Engineer: The target is an S-protein homolog from fabids: MNQILILLFILLLTKTEAAWNSRHVEIINDLGLKTDLTIHCKSKDDDLGVHLLRFQESFWINFKLNILGGTLFFCSFQWPGNFHHLDVYNQERDNVPPKKCRTCSYKIRSDGGHRFNQEFQDFTDFFPWNKE

The starting antibody Fv, numbered sequentially along each chain: VH: EVQLQESGPSLVKPSQTLSLTCSVTGDSISNGAWSWIRKFPGNKLEYMGYISSSGSTYYHPSLKSRISITRDTSKNQYYLQLNSVTTEDTATYYCASFLEDVWGAGTTVTVSS VL: DIVLTQSPATLSVTPGDSVSLSCRASQSVNNNLHWYQQKSHESPRLLIKYANELESGIPSRFSGSGSGTDFTLSINSVETEDFGMYFCQQLQTSPMTFGGGTKLEIK

Here is the predicted structure of the unmutated complex.
Amino acid sequence: MNQILILLFILLLTKTEAAWNSRHVEIINDLGLKTDLTIHCKSKDDDLGVHLLRFQESFWINFKLNILGGTLFFCSFQWPGNFHHLDVYNQERDNVPPKKCRTCSYKIRSDGGHRFNQEFQDFTDFFPWNKE
Amino acid sequence: EVQLQESGPSLVKPSQTLSLTCSVTGDSISNGAWSWIRKFPGNKLEYMGYISSSGSTYYHPSLKSRISITRDTSKNQYYLQLNSVTTEDTATYYCASFLEDVWGAGTTVTVSS
Amino acid sequence: DIVLTQSPATLSVTPGDSVSLSCRASQSVNNNLHWYQQKSHESPRLLIKYANELESGIPSRFSGSGSGTDFTLSINSVETEDFGMYFCQQLQTSPMTFGGGTKLEIK
Repeated sequence: MNQILILLFILLLTKTEAAWNSRHVEIINDLGLKTDLTIHCKSKDDDLGVHLLRFQESFWINFKLNILGGTLFFCSFQWPGNFHHLDVYNQERDNVPPKKCRTCSYKIRSDGGHRFNQEFQDFTDFFPWNKE
Repeated sequence: EVQLQESGPSLVKPSQTLSLTCSVTGDSISNGAWSWIRKFPGNKLEYMGYISSSGSTYYHPSLKSRISITRDTSKNQYYLQLNSVTTEDTATYYCASFLEDVWGAGTTVTVSS
Repeated sequence: DIVLTQSPATLSVTPGDSVSLSCRASQSVNNNLHWYQQKSHESPRLLIKYANELESGIPSRFSGSGSGTDFTLSINSVETEDFGMYFCQQLQTSPMTFGGGTKLEIK
């Protein structure tokens, strides 16, 4: 079979897969009126800095998946008397059916992260804080 | 193809409520999130807020006391309500898909006695 | 709120010139910055997303650069169709905000 046709097909697949690999994480402060949330998100390669979110404000992480896998974003969450950690994107957890998310939206409450579930159309997926 | 079209009055008196409708075609509004943005005279843009696929809303803090964004999935429409308008609310109002990939044509609203 | 400051406010050029438009953020927005063009009587048109990703259908003479707080939209060899308003928008944190705009006009 013609090797040129195979190479052209592979090139077309790589262009469409680059667009297909975009992912988004949204972090929403849902702690309650007048409670500010301080967050600090990182990956292996990036430090996204310290950000303060007022009640109901959002923070976004926009990225492309690592072709070799293993994309991980993890964050600290701080407010008076509280300091917690949560992995907000883990490619092995979050890029696998049935609960794969292209936009992974978390409401942060005192007990952990509550993620939007597309099937239920509500923030029903609970992620407890990481254990120390 | 997703298309958005604003409709509503072009003139509103001060202290009244501005009500606008965005009609969406080409997709169901329950599958996405939908925003309102306005452009003032002098070319300043303001992001007013959005309604998500879950029905949750976000409002710009400066508008929070007088803005409401709602939807009617059976009509495939979402709405802007802005209470107690003043002449400073004179602007062109746009509906747009969340993160502003697709915009409506805009509707100009004048607030005047 | 994150304030985006665009400069210059007006840029007068001759077709064929290459130009750079600046957008500075009051705090880091990482890569979460979009560039829009708006011509008279039209809706805004997305040119660049996430600081440097050229939107499909946009001519390659447009490019974006920067991260954090300092961003640039570059137009290599301005064409007559490029005159109009240019806005940056940050999407890092709510409320999402726009810059004040740069008017690109013929000299």

Analyst: Nothing here has been made or tested; all structures and binding effects are predictions.

Engineer: How do heavy-chain Y58I and light-chain Y50E alter recognition of the target?

Analyst: Predicted recognition is about unchanged. Heavy-chain I58 settles against target S58, where tyrosine only grazed Q56, while light-chain E50 gives up the ring's packing against target H24 and N62. Gains and losses may cancel. The starting design remains the current lead.

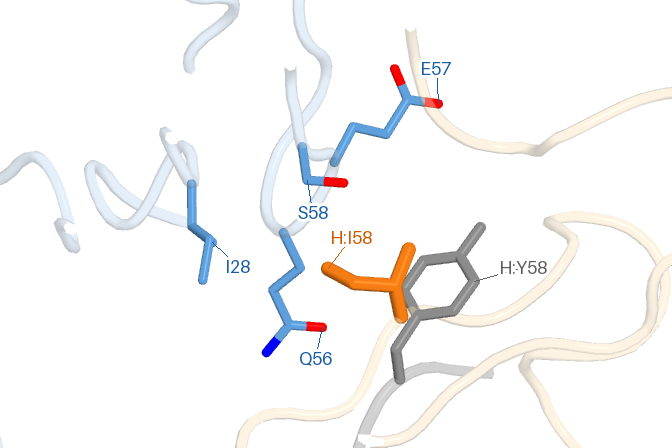
Heavy-chain Y58I near target Q56, E57 and S58, with the old side chain gray, the new one orange and the target blue. Here and below, any dashes link polar atoms that lie close in one sampled model; the text counts only contacts that most of the models share.

Engineer: Is light-chain T93H tolerated without loss of affinity?

Analyst: No, predicted affinity falls sharply. This CDR-L3 threonine rests against target F59. With histidine the binder cannot be placed reliably, so crowding by the larger ring is only a guess.

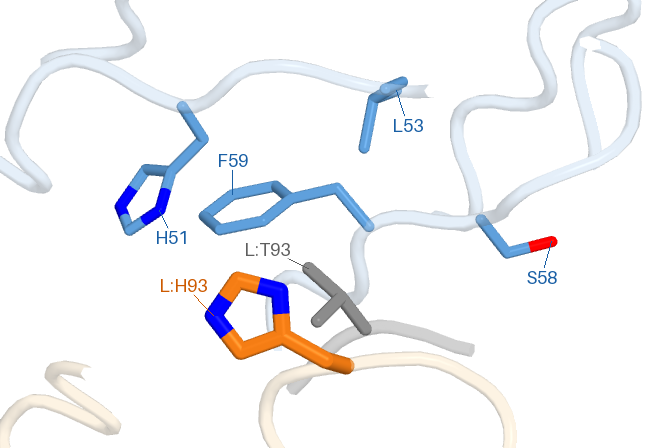
Light-chain T93H beside target H51, L53 and F59.

Engineer: How do you rate heavy-chain I29D with N31E?

Analyst: Most likely beneficial, by prediction. Neither original CDR-H1 residue holds the target, nor does D29, but E31 hydrogen-bonds to target T103, including its backbone. Glutamate's longer reach plausibly helps, though the replacements come together. Both enter the current lead.

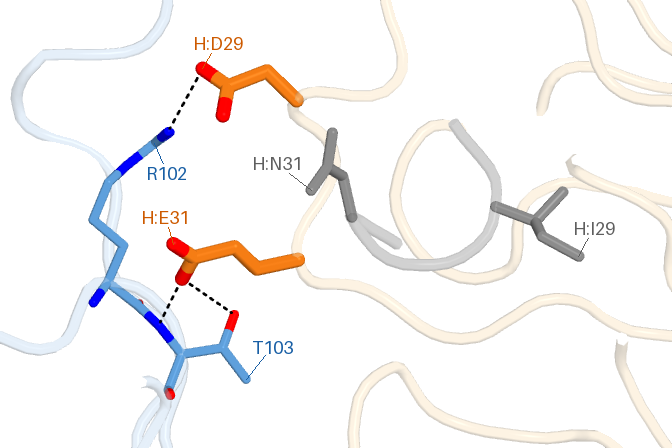
Heavy-chain N31E and I29D with target R102 and T103, the old binder overlaid on the new pose.

Engineer: Do heavy-chain S30D and light-chain Q92S help or hurt?

Analyst: They are predicted to hurt. Heavy-chain D30 merely brushes target Q118, where serine had no steady contact. Light-chain S92 keeps the backbone pairing with target W60, but loses glutamine's side-chain hydrogen bond to that backbone and its packing against H51 and F59.

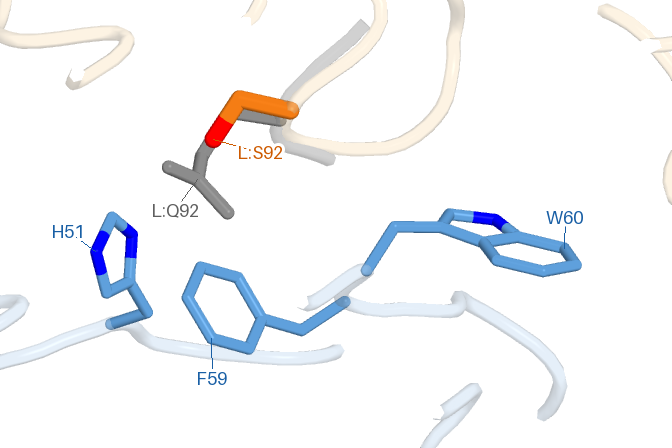
Light-chain Q92S beside target H51, F59 and W60.

Engineer: Would light-chain N30R and Q92M tighten or loosen the grip?

Analyst: Loosen it greatly, in a shifted predicted pose. N30 in CDR-L1 touches target L48 and hydrogen-bonds to its backbone; arginine finds no steady partner. M92, lacking an amide, only skims target W60. Either loss could be responsible.

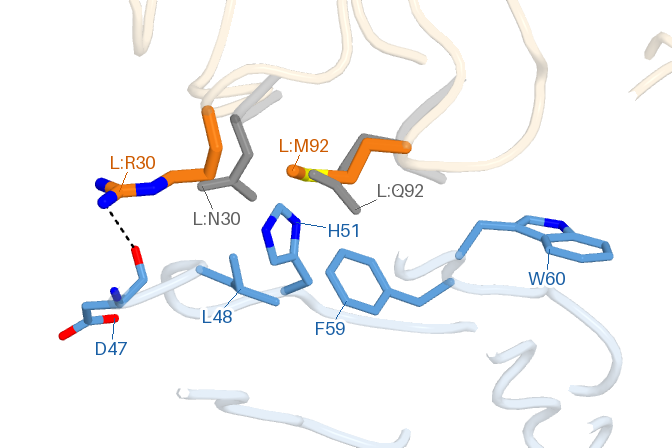
Light-chain Q92M and N30R near target L48, F59 and W60.

Engineer: Can light-chain N30D with S94T out-bind the current lead?

Analyst: No, it is predicted to fall far short, with no dependable pose. Aspartate cannot donate asparagine's hydrogen bond to the target L48 backbone, and threonine's extra methyl might crowd the spot where S94 bonds to target S58. Both explanations are speculative.

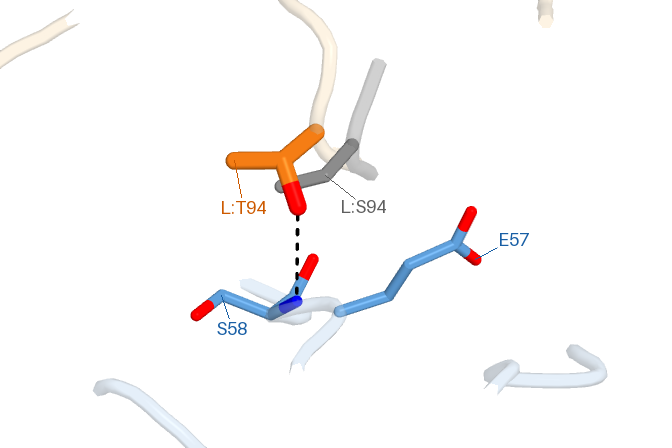
Light-chain S94T beside target E57 and S58.

Engineer: What do heavy-chain E31L and light-chain N30V do to recognition?

Analyst: Predicted recognition worsens, and the pose changes. The hydrogen bonds to target T103 and L48 disappear, as these nonpolar side chains cannot form them. Heavy-chain L31 just grazes target A18, and light-chain V30 target D47.

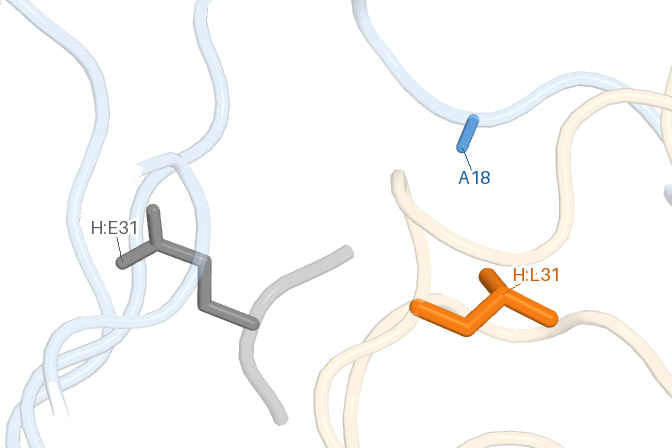
Heavy-chain E31L near target A18, the old binder overlaid on the new pose.

Engineer: Does affinity survive light-chain L91I with Q92N?

Analyst: No, the predicted loss is large. L91 hardly meets target W60, but its neighbour Q92 bonds to that residue's backbone. Branching at 91 or shortening at 92 might disturb the loop; the new pose is too uncertain to tell.

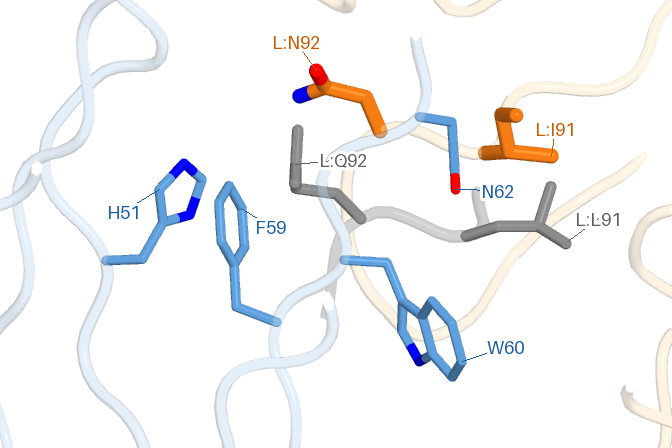
Light-chain Q92N and L91I near target F59, W60 and N62.

Engineer: How would you rate light-chain Q92S alone?

Analyst: Most likely harmful, by prediction. Again only its backbone pairing with target W60 survives, and serine seems too short to reach F59. This replacement can therefore cost predicted affinity without heavy-chain S30D.

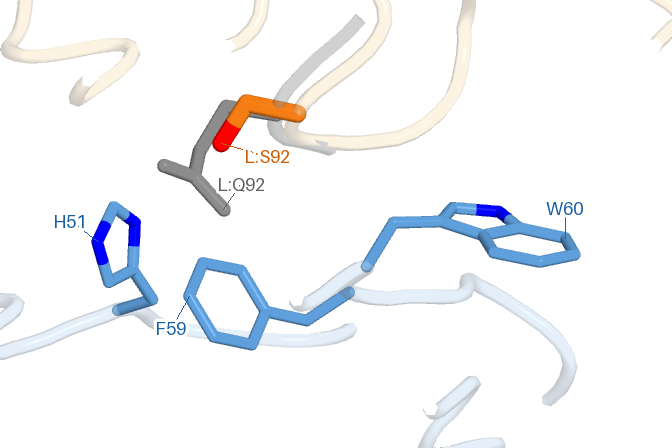
Light-chain Q92S with target H51, F59 and W60.

Engineer: Does light-chain T93E help or hurt?

Analyst: It hurts badly in the prediction. Threonine nestles among target H51, L53 and F59; glutamate makes no steady contact, and the pose shifts. Together with the histidine result, this suggests a snug, largely nonpolar site suited to a small, uncharged residue.

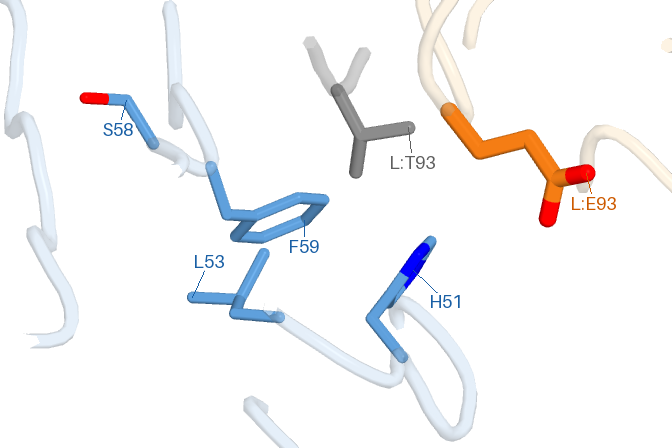
Light-chain T93E beside target H51, L53 and F59.

Engineer: Would heavy-chain A33Y and S52N tighten or loosen the hold?

Analyst: Tighten it, as modelled. Neither original residue makes steady contact. Y33 in CDR-H1 now lies against target E26, W60 and T103 and hydrogen-bonds to E26, while N52 in CDR-H2 just brushes target F123. The contacts point to tyrosine filling empty space, though it is never tried alone. Both join the current lead.

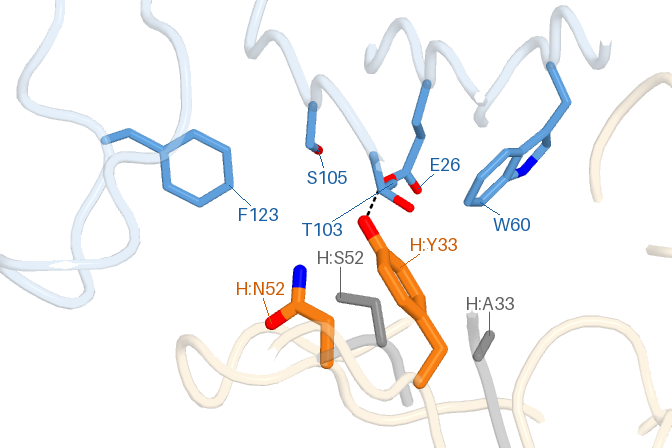
Heavy-chain A33Y and S52N near target E26, W60, T103 and F123.

Engineer: Can light-chain S94G out-bind the current lead?

Analyst: No, its predicted binding is far weaker. Serine bonds to the target S58 backbone through both its own backbone and its hydroxyl, whereas glycine makes only glancing contact with E57 and S58. Losing the hydroxyl and adding flexibility probably unsettles this pairing.

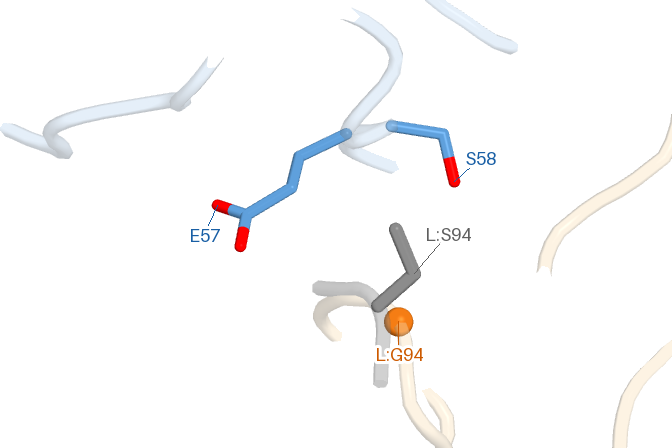
Light-chain S94G beside target E57 and S58.

Engineer: How do heavy-chain E31P and L99V alter recognition?

Analyst: It worsens in the prediction. Proline still touches target T103 but loses glutamate's hydrogen bonds there and its contact with R102. In CDR-H3, the shorter valine leaves target H24 and scarcely reaches W60. The salt bridge from light-chain E53 to target K64 also goes.

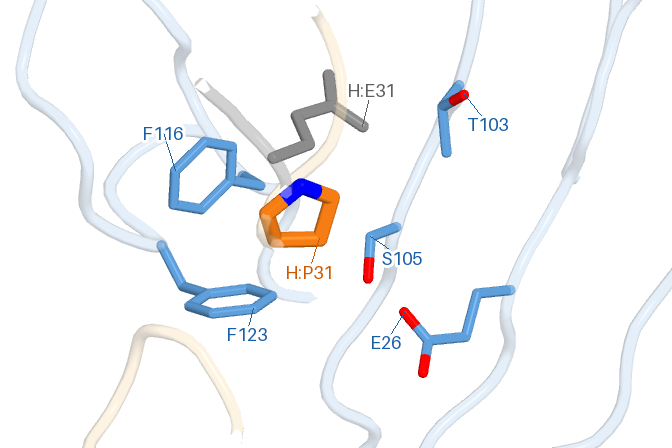
Heavy-chain E31P near target T103, the old binder overlaid on the new pose.

Engineer: Are heavy-chain Y50A and S53A tolerated?

Analyst: Yes, with predicted affinity about unchanged. In CDR-H2, A50 gives up tyrosine's hydrogen bonds to target E26 and S58, while A53 sits against target F116, which serine only grazed. The packing may compensate, or those bonds may matter little. The current lead stays.

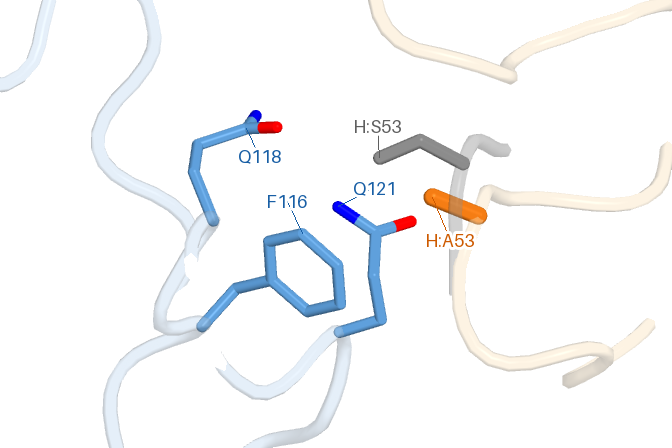
Heavy-chain S53A near target F116, Q118 and Q121.

Engineer: What is your rating of heavy-chain S30D with light-chain Q92N?

Analyst: Most likely neutral in predicted binding, so neither is kept. Heavy-chain position 30 stays clear of the target. Light-chain N92 loses the side-chain bond to target W60 but keeps the backbone pairing and, unlike serine, the F59 contact, which may matter more. Its earlier setback could reflect light-chain L91I, although the current lead has since changed.

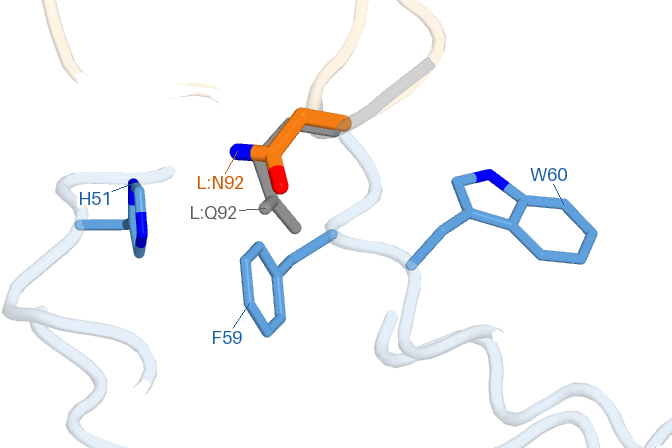
Light-chain Q92N beside target H51, F59 and W60.

Engineer: Does heavy-chain L99Q help or hurt?

Analyst: It is predicted to help, and is kept. Glutamine trades leucine's packing against target H24 for a hydrogen bond to N62, whose amide plausibly suits a polar partner. Heavy-chain E31 also gains a salt bridge to target R102, while losing some contact with T103.

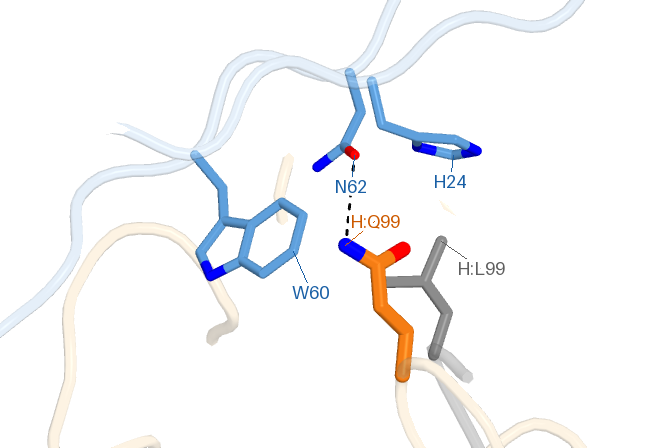
Heavy-chain L99Q near target H24, W60 and N62.

Engineer: Which design is best overall?

Analyst: The one with heavy-chain I29D, N31E, A33Y, S52N and L99Q and the original light chain. Its predicted binding is far better than at the start, and its interface is modelled confidently: VH: EVQLQESGPSLVKPSQTLSLTCSVTGDSDSEGYWSWIRKFPGNKLEYMGYINSSGSTYYHPSLKSRISITRDTSKNQYYLQLNSVTTEDTATYYCASFQEDVWGAGTTVTVSS VL: DIVLTQSPATLSVTPGDSVSLSCRASQSVNNNLHWYQQKSHESPRLLIKYANELESGIPSRFSGSGSGTDFTLSINSVETEDFGMYFCQQLQTSPMTFGGGTKLEIK

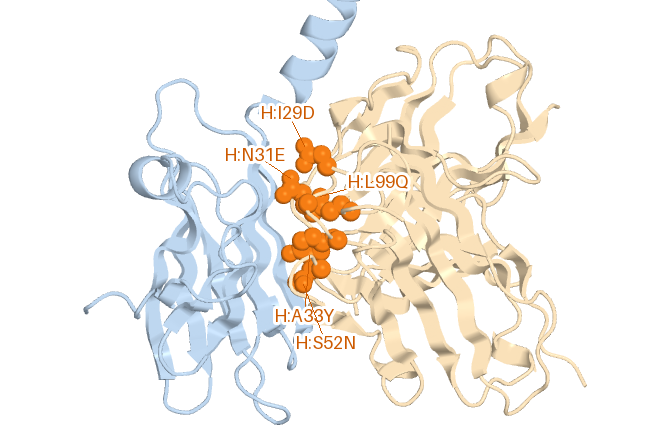
The final complex, with the target pale blue, the binder pale orange and the replaced side chains as orange spheres.

Engineer: What does this target want from a binder?

Analyst: The predictions favor preserving the light-chain fit along the target strand from S58 to W60: an amide at light-chain 92 that reaches F59, a compact threonine at 93 and serine at 94. They also favor keeping light-chain N30 against target L48, though its replacements never come alone.

On the heavy chain, they favor glutamate at 31 for target R102 and T103, tyrosine at 33 for E26 and W60, and glutamine at 99 for N62. The evidence at 31 and 33 comes from paired replacements.

They argue against bulk or negative charge at light-chain 93, serine at 92 and glycine at 94, and, less directly, against nonpolar side chains at heavy-chain 31 and light-chain 30.